Researcher: The target is a bacterial single-stranded DNA-binding protein: MLNKAELIGRLGADPEIRYTQNETPVAVFSLATNEQWKDQNGETKERTEWHRIVAWDKLAKICEDYLNKGKLVYVEGPLRTRSWEDKEGVTRRVTEVVARTIKMLDRAGDSGKEDVPPPVEEDIPF

The starting nanobody, numbered sequentially along its chain, is: QVQLQESGGGLVQAGGSLRLSCATSTHSLGRYLMAWFRQAPGKEREFVAVLRGSKGRTDYANSVKNRFTISRDNAKNTVYLQMNSLKPEDTAVYYCAAFDVYDTSADSKYDYNWGQGTQVTVSS

Predicted structure:
């Protein structure tokens, strides 16, 4: 069976770094992907999809040290869906891409030239 | 693959200083995690210093902390190791190493690209 997402997009903010009880580092960031098409009237339309990316261990450290808001990256890895209850007792779900490979596509020093819309944030446990 | 050439090794008396250079073939030095390792005769290669992150963070092995300084010159695409207060136990072949952080996977250990090495000999 196959479970893999491949994404090219820009970070919406600097990665968030946390540690598990076992002191394993984890990095979390949002990745924006843009899509353009023409509608029935020939007008250009645009949509942005936001993806939650999770990186562990070595990749988490690389994210901490080298990624920042606006960086253009390729990410691939399996999709994972998690559930939890928020502080009001509401069941929440999130689908994440667990990064297996990250490729930085900007030249060093060229990242962050465009404003990237900030993601909608929620408190999401690890 | 990035090419690395070390220079600046030689014979020096204990307490002396040397500066090693690592010339790189890249025009984008910031894409690499840059490190120095050393290997003394009969021993395994050991970590000495690393320069990492877009802001140029540095870390050192305990045995060289406060005596050695790693730095870089992005205009010359060159990494340096300034070695002060040298001791006979610093005698080794010193290797420059580069890891391309722009292409990283979860499964691999750091797969460094290595230079040829430069001999440092510290006489007592």
């Amino acid at each position: 069976m196959l479970n893999k997402a491949e994404l090219i997009g820009r970070l919406g903010a600097d990665p968030e770094i946390r540690y598990t009880q076992n002191e394993t580092p984890v990095a979390v960031f949002s990745l924006a992907t843009n899509e353009q098409w023409k509608d029935q009237n020939g007008e250009t339309k645009e949509r942005t999809e936001w993806h939650r990316i999770v990186a562990w261990d070595k990749l988490a450290k690389i994210c901490e040290d080298y990624l920042n808001k606006g960086k253009l990256v390729y990410v691939e890895g399996p999709l994972r869906t998690r559930s939890w209850e928020d502080k009001e007792g509401v069941t929440r779900r999130v689908t994440e891409v667990v990064a297996r490979t990250i490729k930085m596509l900007d030249r060093a020093g060229d990242s962050g030239k465009e404003d990237v819309p900030p993601p909608v944030e929620e408190d999401i446990p690890f | 693959q990035v090419q690395l050439q070390e220079s600046g090794g030689g014979l020096v008396q204990a307490g002396g200083s040397l500066r090693l250079s690592c010339a790189t073939s890249t025009h984008s030095l910031g894409r690499y995690l840059m490190a120095w390792f050393r290997q003394a005769p009969g021993k395994e290669r050991e970590f000495v210093a690393v320069l990492r992150g877009s802001k140029g963070r540095t870390d050192y092995a305990n045995s060289v902390k406060n005596r050695f300084t790693i730095s870089r010159d992005n205009a010359k695409n060159t990494v340096y190791l300034q070695m002060n207060s040298l001791k006979p136990e610093d005698t080794a072949v010193y290797y420059c190493a580069a890891f391309d952080v722009y292409d990283t996977s979860a499964d691999s250990k750091y797969d460094y690209n290595w230079g040829q090495g430069t001999q440092v000999t510290v006489s007592s």

Where does it sit?

Modeller: Its CDR2 meets target D65 and Y66 on a helix that also carries K58, L59 and I62. CDR3 runs between that helix and the target strand R100 to M104. All structures and outcomes here are computed predictions, untested by experiment.

Researcher: What does G30→W + L33→V + A106→E do?

Modeller: It is predicted to bind worse, with no reliable pose. Binder G30 and L33 in CDR1 only graze the target, while A106 in CDR3 rests against target L59 and R100. Glutamate may be awkward beside leucine, but any of the changes could be responsible.

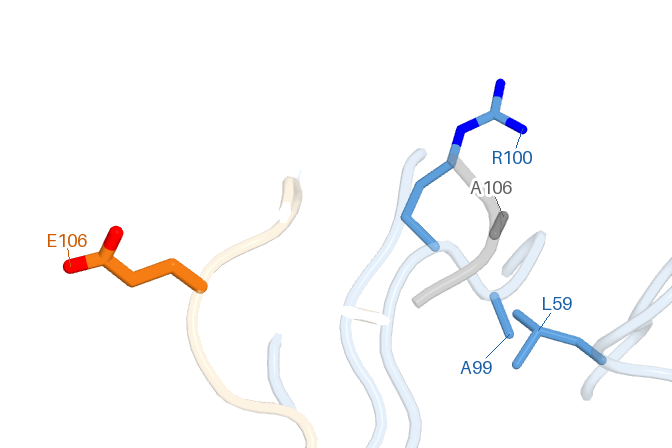
A106→E overlaid on the earlier pose near target L59, A99 and R100, with the old side chain gray, the new orange and target residues blue. Each close-up shows one of several predicted models, with close polar atoms joined by dashes; only those that persist from model to model count as bonds in the text.

Researcher: And R52→K + Y102→L?

Modeller: The pair comes out behind in the prediction, its placement uncertain. Binder R52 forms a salt bridge with target D65, and Y102 packs against target M104 and hydrogen-bonds to K71. Lysine keeps the charge, whereas leucine gives up the ring and hydroxyl.

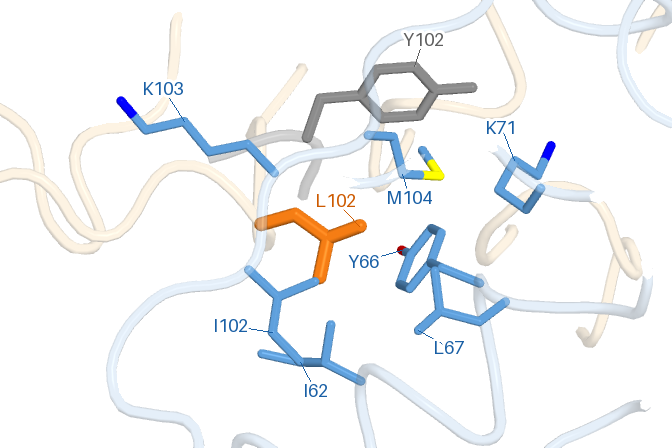
Y102→L near target Y66, K71 and M104.

Researcher: What about V101→M alone?

Modeller: It is predicted to be harmful, and no dependable pose emerges. Binder V101 nestles against target I62, Y66 and M104. Methionine is also hydrophobic, but its length may fit poorly in this design.

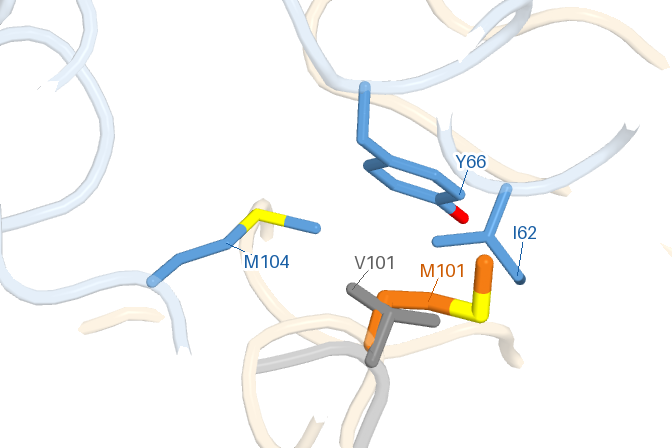
V101→M overlaid on the earlier pose by target I62, Y66 and M104.

Researcher: How does R52→L + T104→W fare?

Modeller: The predicted effect is negative, leaving the pose unsettled. Leucine cannot make the salt bridge to target D65, and tryptophan may crowd the spot where binder T104 pairs its backbone with target I102.

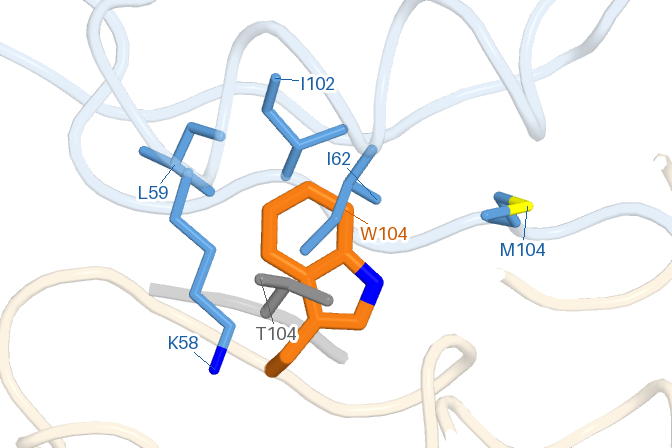
T104→W near target L59, I62 and I102.

Researcher: And S54→K + Y110→R?

Modeller: That is predicted to bind worse, without a clear placement. Binder S54 shares a backbone hydrogen bond with target D65, and Y110 leans on target K58. Arginine beside that lysine could be repelled, though this round does not isolate it.

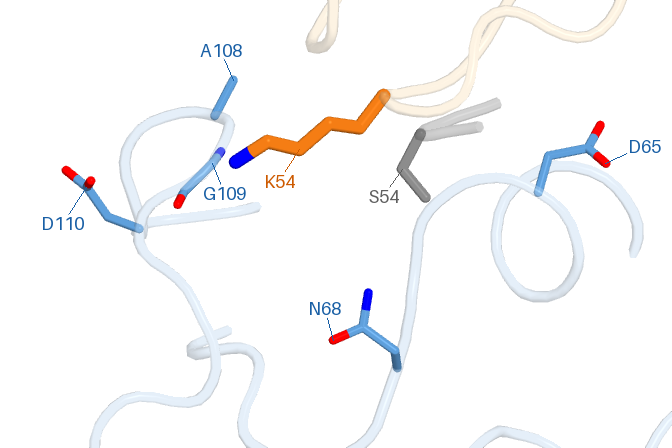
S54→K overlaid on the earlier pose near target D65 and N68.

Researcher: What happens with S108→A?

Modeller: It comes out behind in the prediction, with no trustworthy pose. Binder S108 hydrogen-bonds to target K58 through both backbone and side chain. Alanine drops the hydroxyl and perhaps offers too little packing in return.

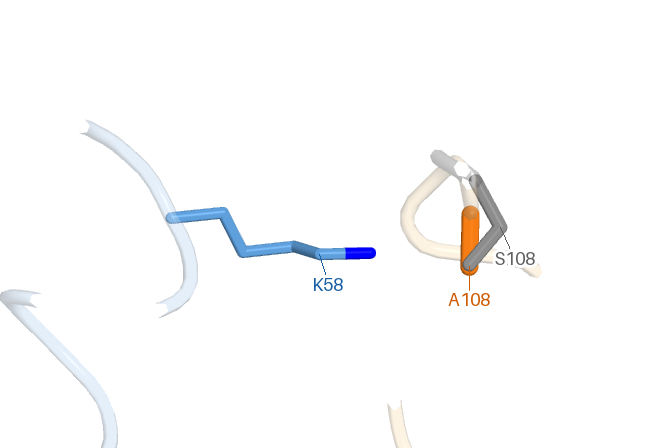
S108→A beside target K58.

Researcher: What about S28→G + G30→K in CDR1?

Modeller: Together they are predicted to be harmful, and the pose is uncertain. Both binder positions merely brush target A108, with G30 also near Y66, so the contacts do not explain this.

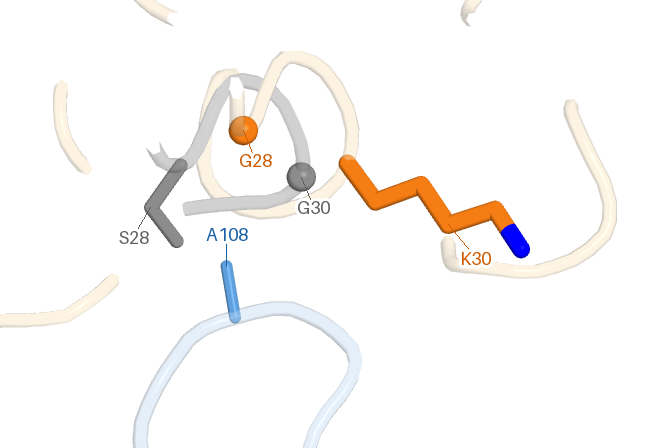
G30→K and S28→G near target A108.

Researcher: And G53→V + S54→V + D103→E?

Modeller: The predicted effect is negative, with no convincing pose. Binder G53 and S54 use their backbones to bond with target Y66 and D65, while D103 lies against target K103. Branched valines might distort that CDR2 turn.

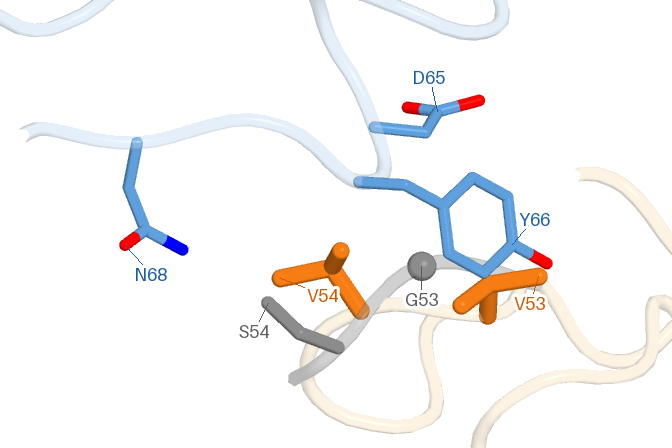
S54→V and G53→V overlaid on the earlier pose by target D65, Y66 and N68.

Researcher: What does T104→V do?

Modeller: It is predicted to bind better and replaces the start as the running best. Binder V104 keeps the backbone pairing with target I102 and adds packing against L59, while binder R52 gains contact with target Y66. Valine has threonine's shape with a methyl in place of the hydroxyl, which probably suits these hydrophobic surroundings.

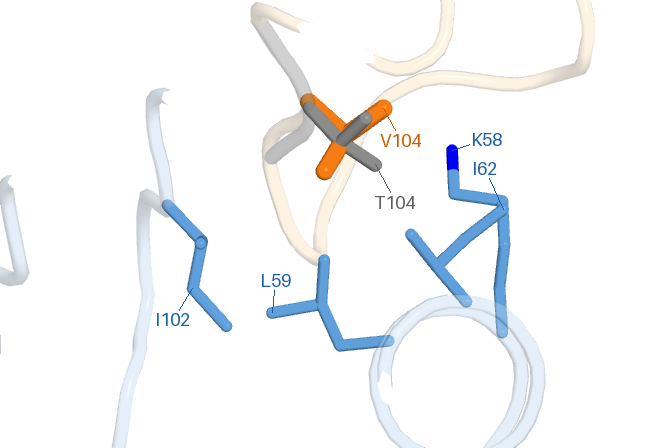
T104→V near target L59, I62 and I102.

Researcher: On that design, how about R31→I + R52→A + D103→E?

Modeller: This comes out far ahead in the prediction and is carried forward. Binder R52 has a salt bridge to target D65 but also sits near the like-charged K61. A52 still packs against target D65 and Y66, so shedding the charge may help, although binder R57 now approaches target K61. Binder E103 reaches target T101 as well as K103. At binder position 31, a faint contact with target A108 disappears.

Binder S54 loses its bond to target D65, V101 its contact with target I62, and Y102 its bond to target K71. No single change can take the credit.

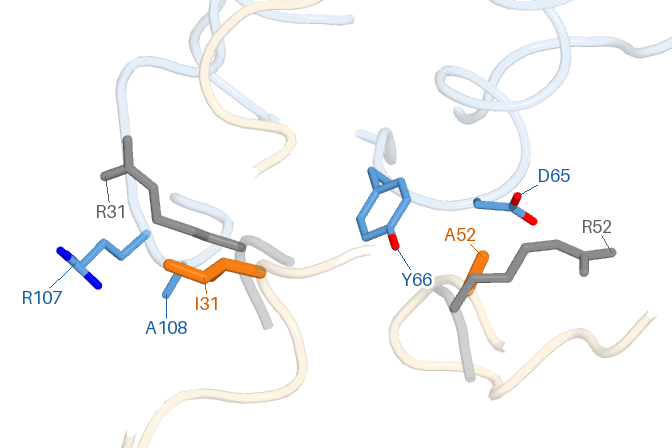
R52→A and R31→I near target D65, Y66, R107 and A108.

Researcher: And A52→V + Y102→W + K109→Q?

Modeller: It is predicted to bind far worse, with no reliable placement. Binder A52 sits against target D65 and Y66, Y102 lies along target K103 and M104, and K109 just skims target K58. Valine's branching or tryptophan's bulk might disturb the fit.

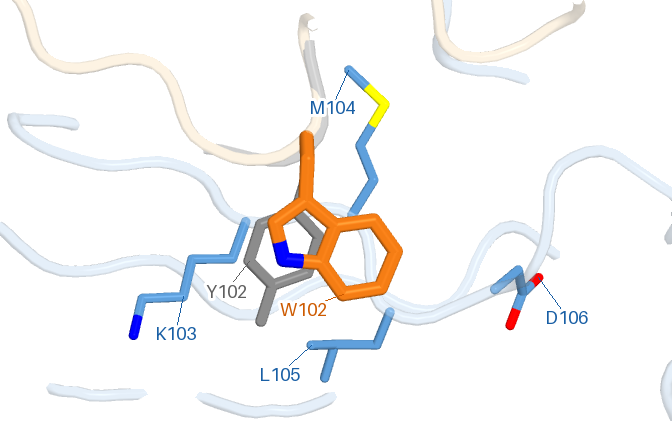
Y102→W near target K103, M104 and L105.

Researcher: What about V101→M + S108→I?

Modeller: The pair is predicted to be helpful and becomes the running best. Binder M101 keeps contact with target Y66 and trades M104 for I62, while binder I31 picks up target M104. Binder I108 retains the backbone bond to target K58, the only bond serine still makes here, and adds packing against K58 and I62. Binder S54 regains its bond to target D65, though S105 loses its bonds to target K58 and T101.

Better coverage of the helix's hydrophobic face may explain the gain. Methionine alone is predicted to be harmful in the starting design, so either it depends on its neighbours or isoleucine outweighs it.

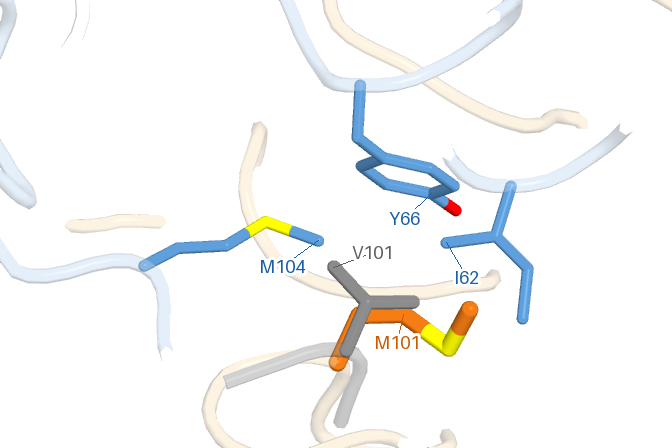
V101→M by target I62, Y66 and M104.

Researcher: How does A52→H + A106→V compare?

Modeller: It is predicted to be harmless but no improvement, so the running best stays. Binder H52 adds contact with target D65, and V106 adds packing on target R100 while keeping its backbone bond. Binder K55 gains bonds to the backbone of target E64 and L67, but Y32 and S54 lose theirs to target Y66 and D65. These may cancel.

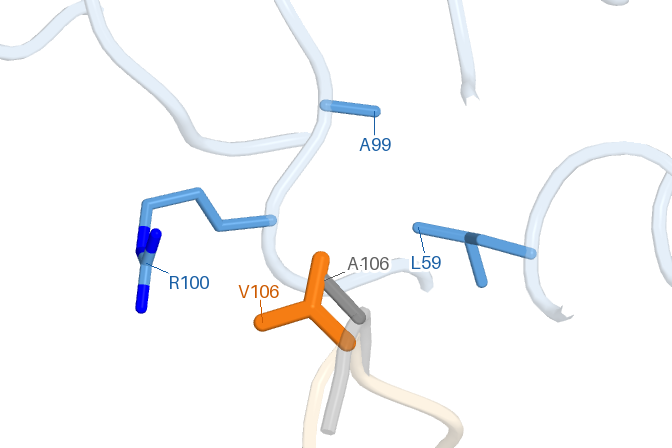
A106→V near target L59, A99 and R100.

Researcher: And R57→Y?

Modeller: The predicted effect is strongly negative, and the pose becomes uncertain. Binder R57 in CDR2 packs against target D65 and forms a salt bridge with it. Tyrosine has no charge, and with R52 already gone, this probably removes a key anchor.

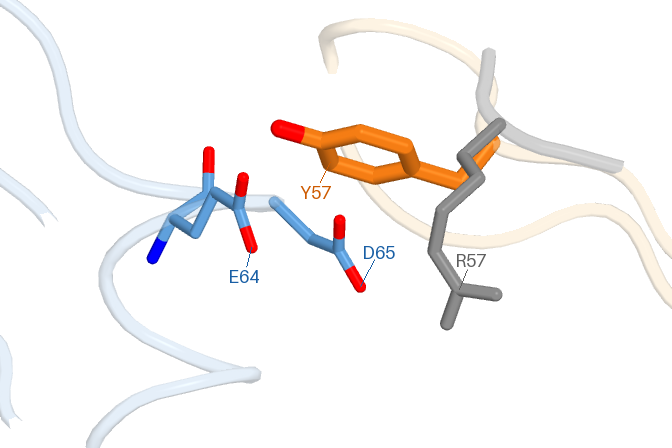
R57→Y overlaid on the earlier pose by target E64 and D65.

Researcher: What about A52→H + F99→Y?

Modeller: It comes out level in the prediction and is not kept. Binder position 99 has no lasting target contact with either ring. The same exchange of bonds involving binder K55, Y32 and S54 appears, suggesting that histidine causes it.

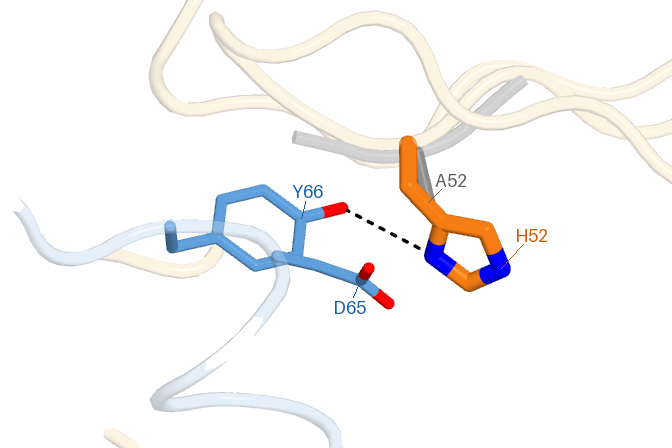
A52→H beside target D65 and Y66.

Researcher: And A52→G + G53→S + M101→V?

Modeller: That falls far behind in the prediction, with no dependable pose. Binder A52, G53 and M101 all meet target Y66. Glycine removes a packing methyl, serine may strain the turn, and valine shortens the reach toward target I62. Their effects cannot be separated.

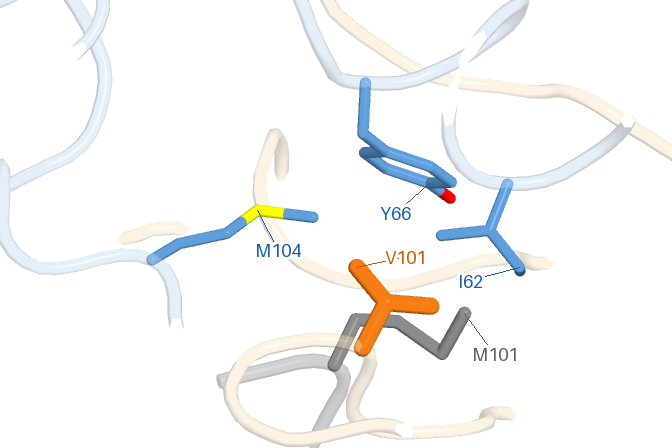
M101→V near target I62, Y66 and M104.

Researcher: What does S105→T + A106→V do?

Modeller: The predicted effect is neutral, so the running best stands. Binder T105 turns a glancing contact into packing on target T101, and V106 packs on target R100. Binder I108 loses its backbone bond to target K58, perhaps offsetting those gains.

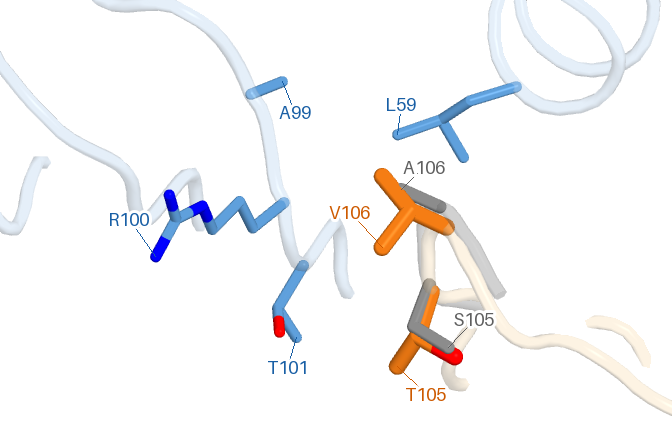
A106→V and S105→T near target L59, R100 and T101.

Researcher: Which design is best overall?

Modeller: It carries R31→I + R52→A + V101→M + D103→E + T104→V + S108→I, and is predicted to bind far better than the start, with a confidently modelled interface: QVQLQESGGGLVQAGGSLRLSCATSTHSLGIYLMAWFRQAPGKEREFVAVLAGSKGRTDYANSVKNRFTISRDNAKNTVYLQMNSLKPEDTAVYYCAAFDMYEVSADIKYDYNWGQGTQVTVSS

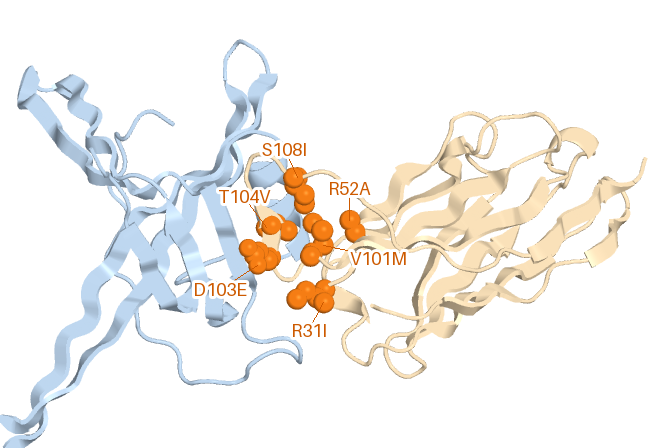
The final complex, target pale blue and binder pale orange, with side chains that differ from the start as orange spheres.

Researcher: So what does this target want from a binder?

Modeller: The predictions favor a CDR3 whose backbone pairs with target R100, I102 and M104 through binder positions 106, 104 and 102. Hydrophobic side chains cover target L59, I62 and Y66: valine at binder 104, the best-isolated gain, and methionine at 101 together with isoleucine at 108. Binder Y102 and E103 lie along the strand.

In CDR2, they favor arginine at 57 for target D65, alanine or histidine at 52 against target Y66, and the original G53 and S54 for backbone bonds. They argue against tyrosine at 57 and, in the starting design, alanine at 108 or methionine alone at 101. Replacing G53 or Y102, or putting tryptophan at 104, also looks risky, though only combinations support that. Extra packing at binder 105 and 106 brings no predicted gain.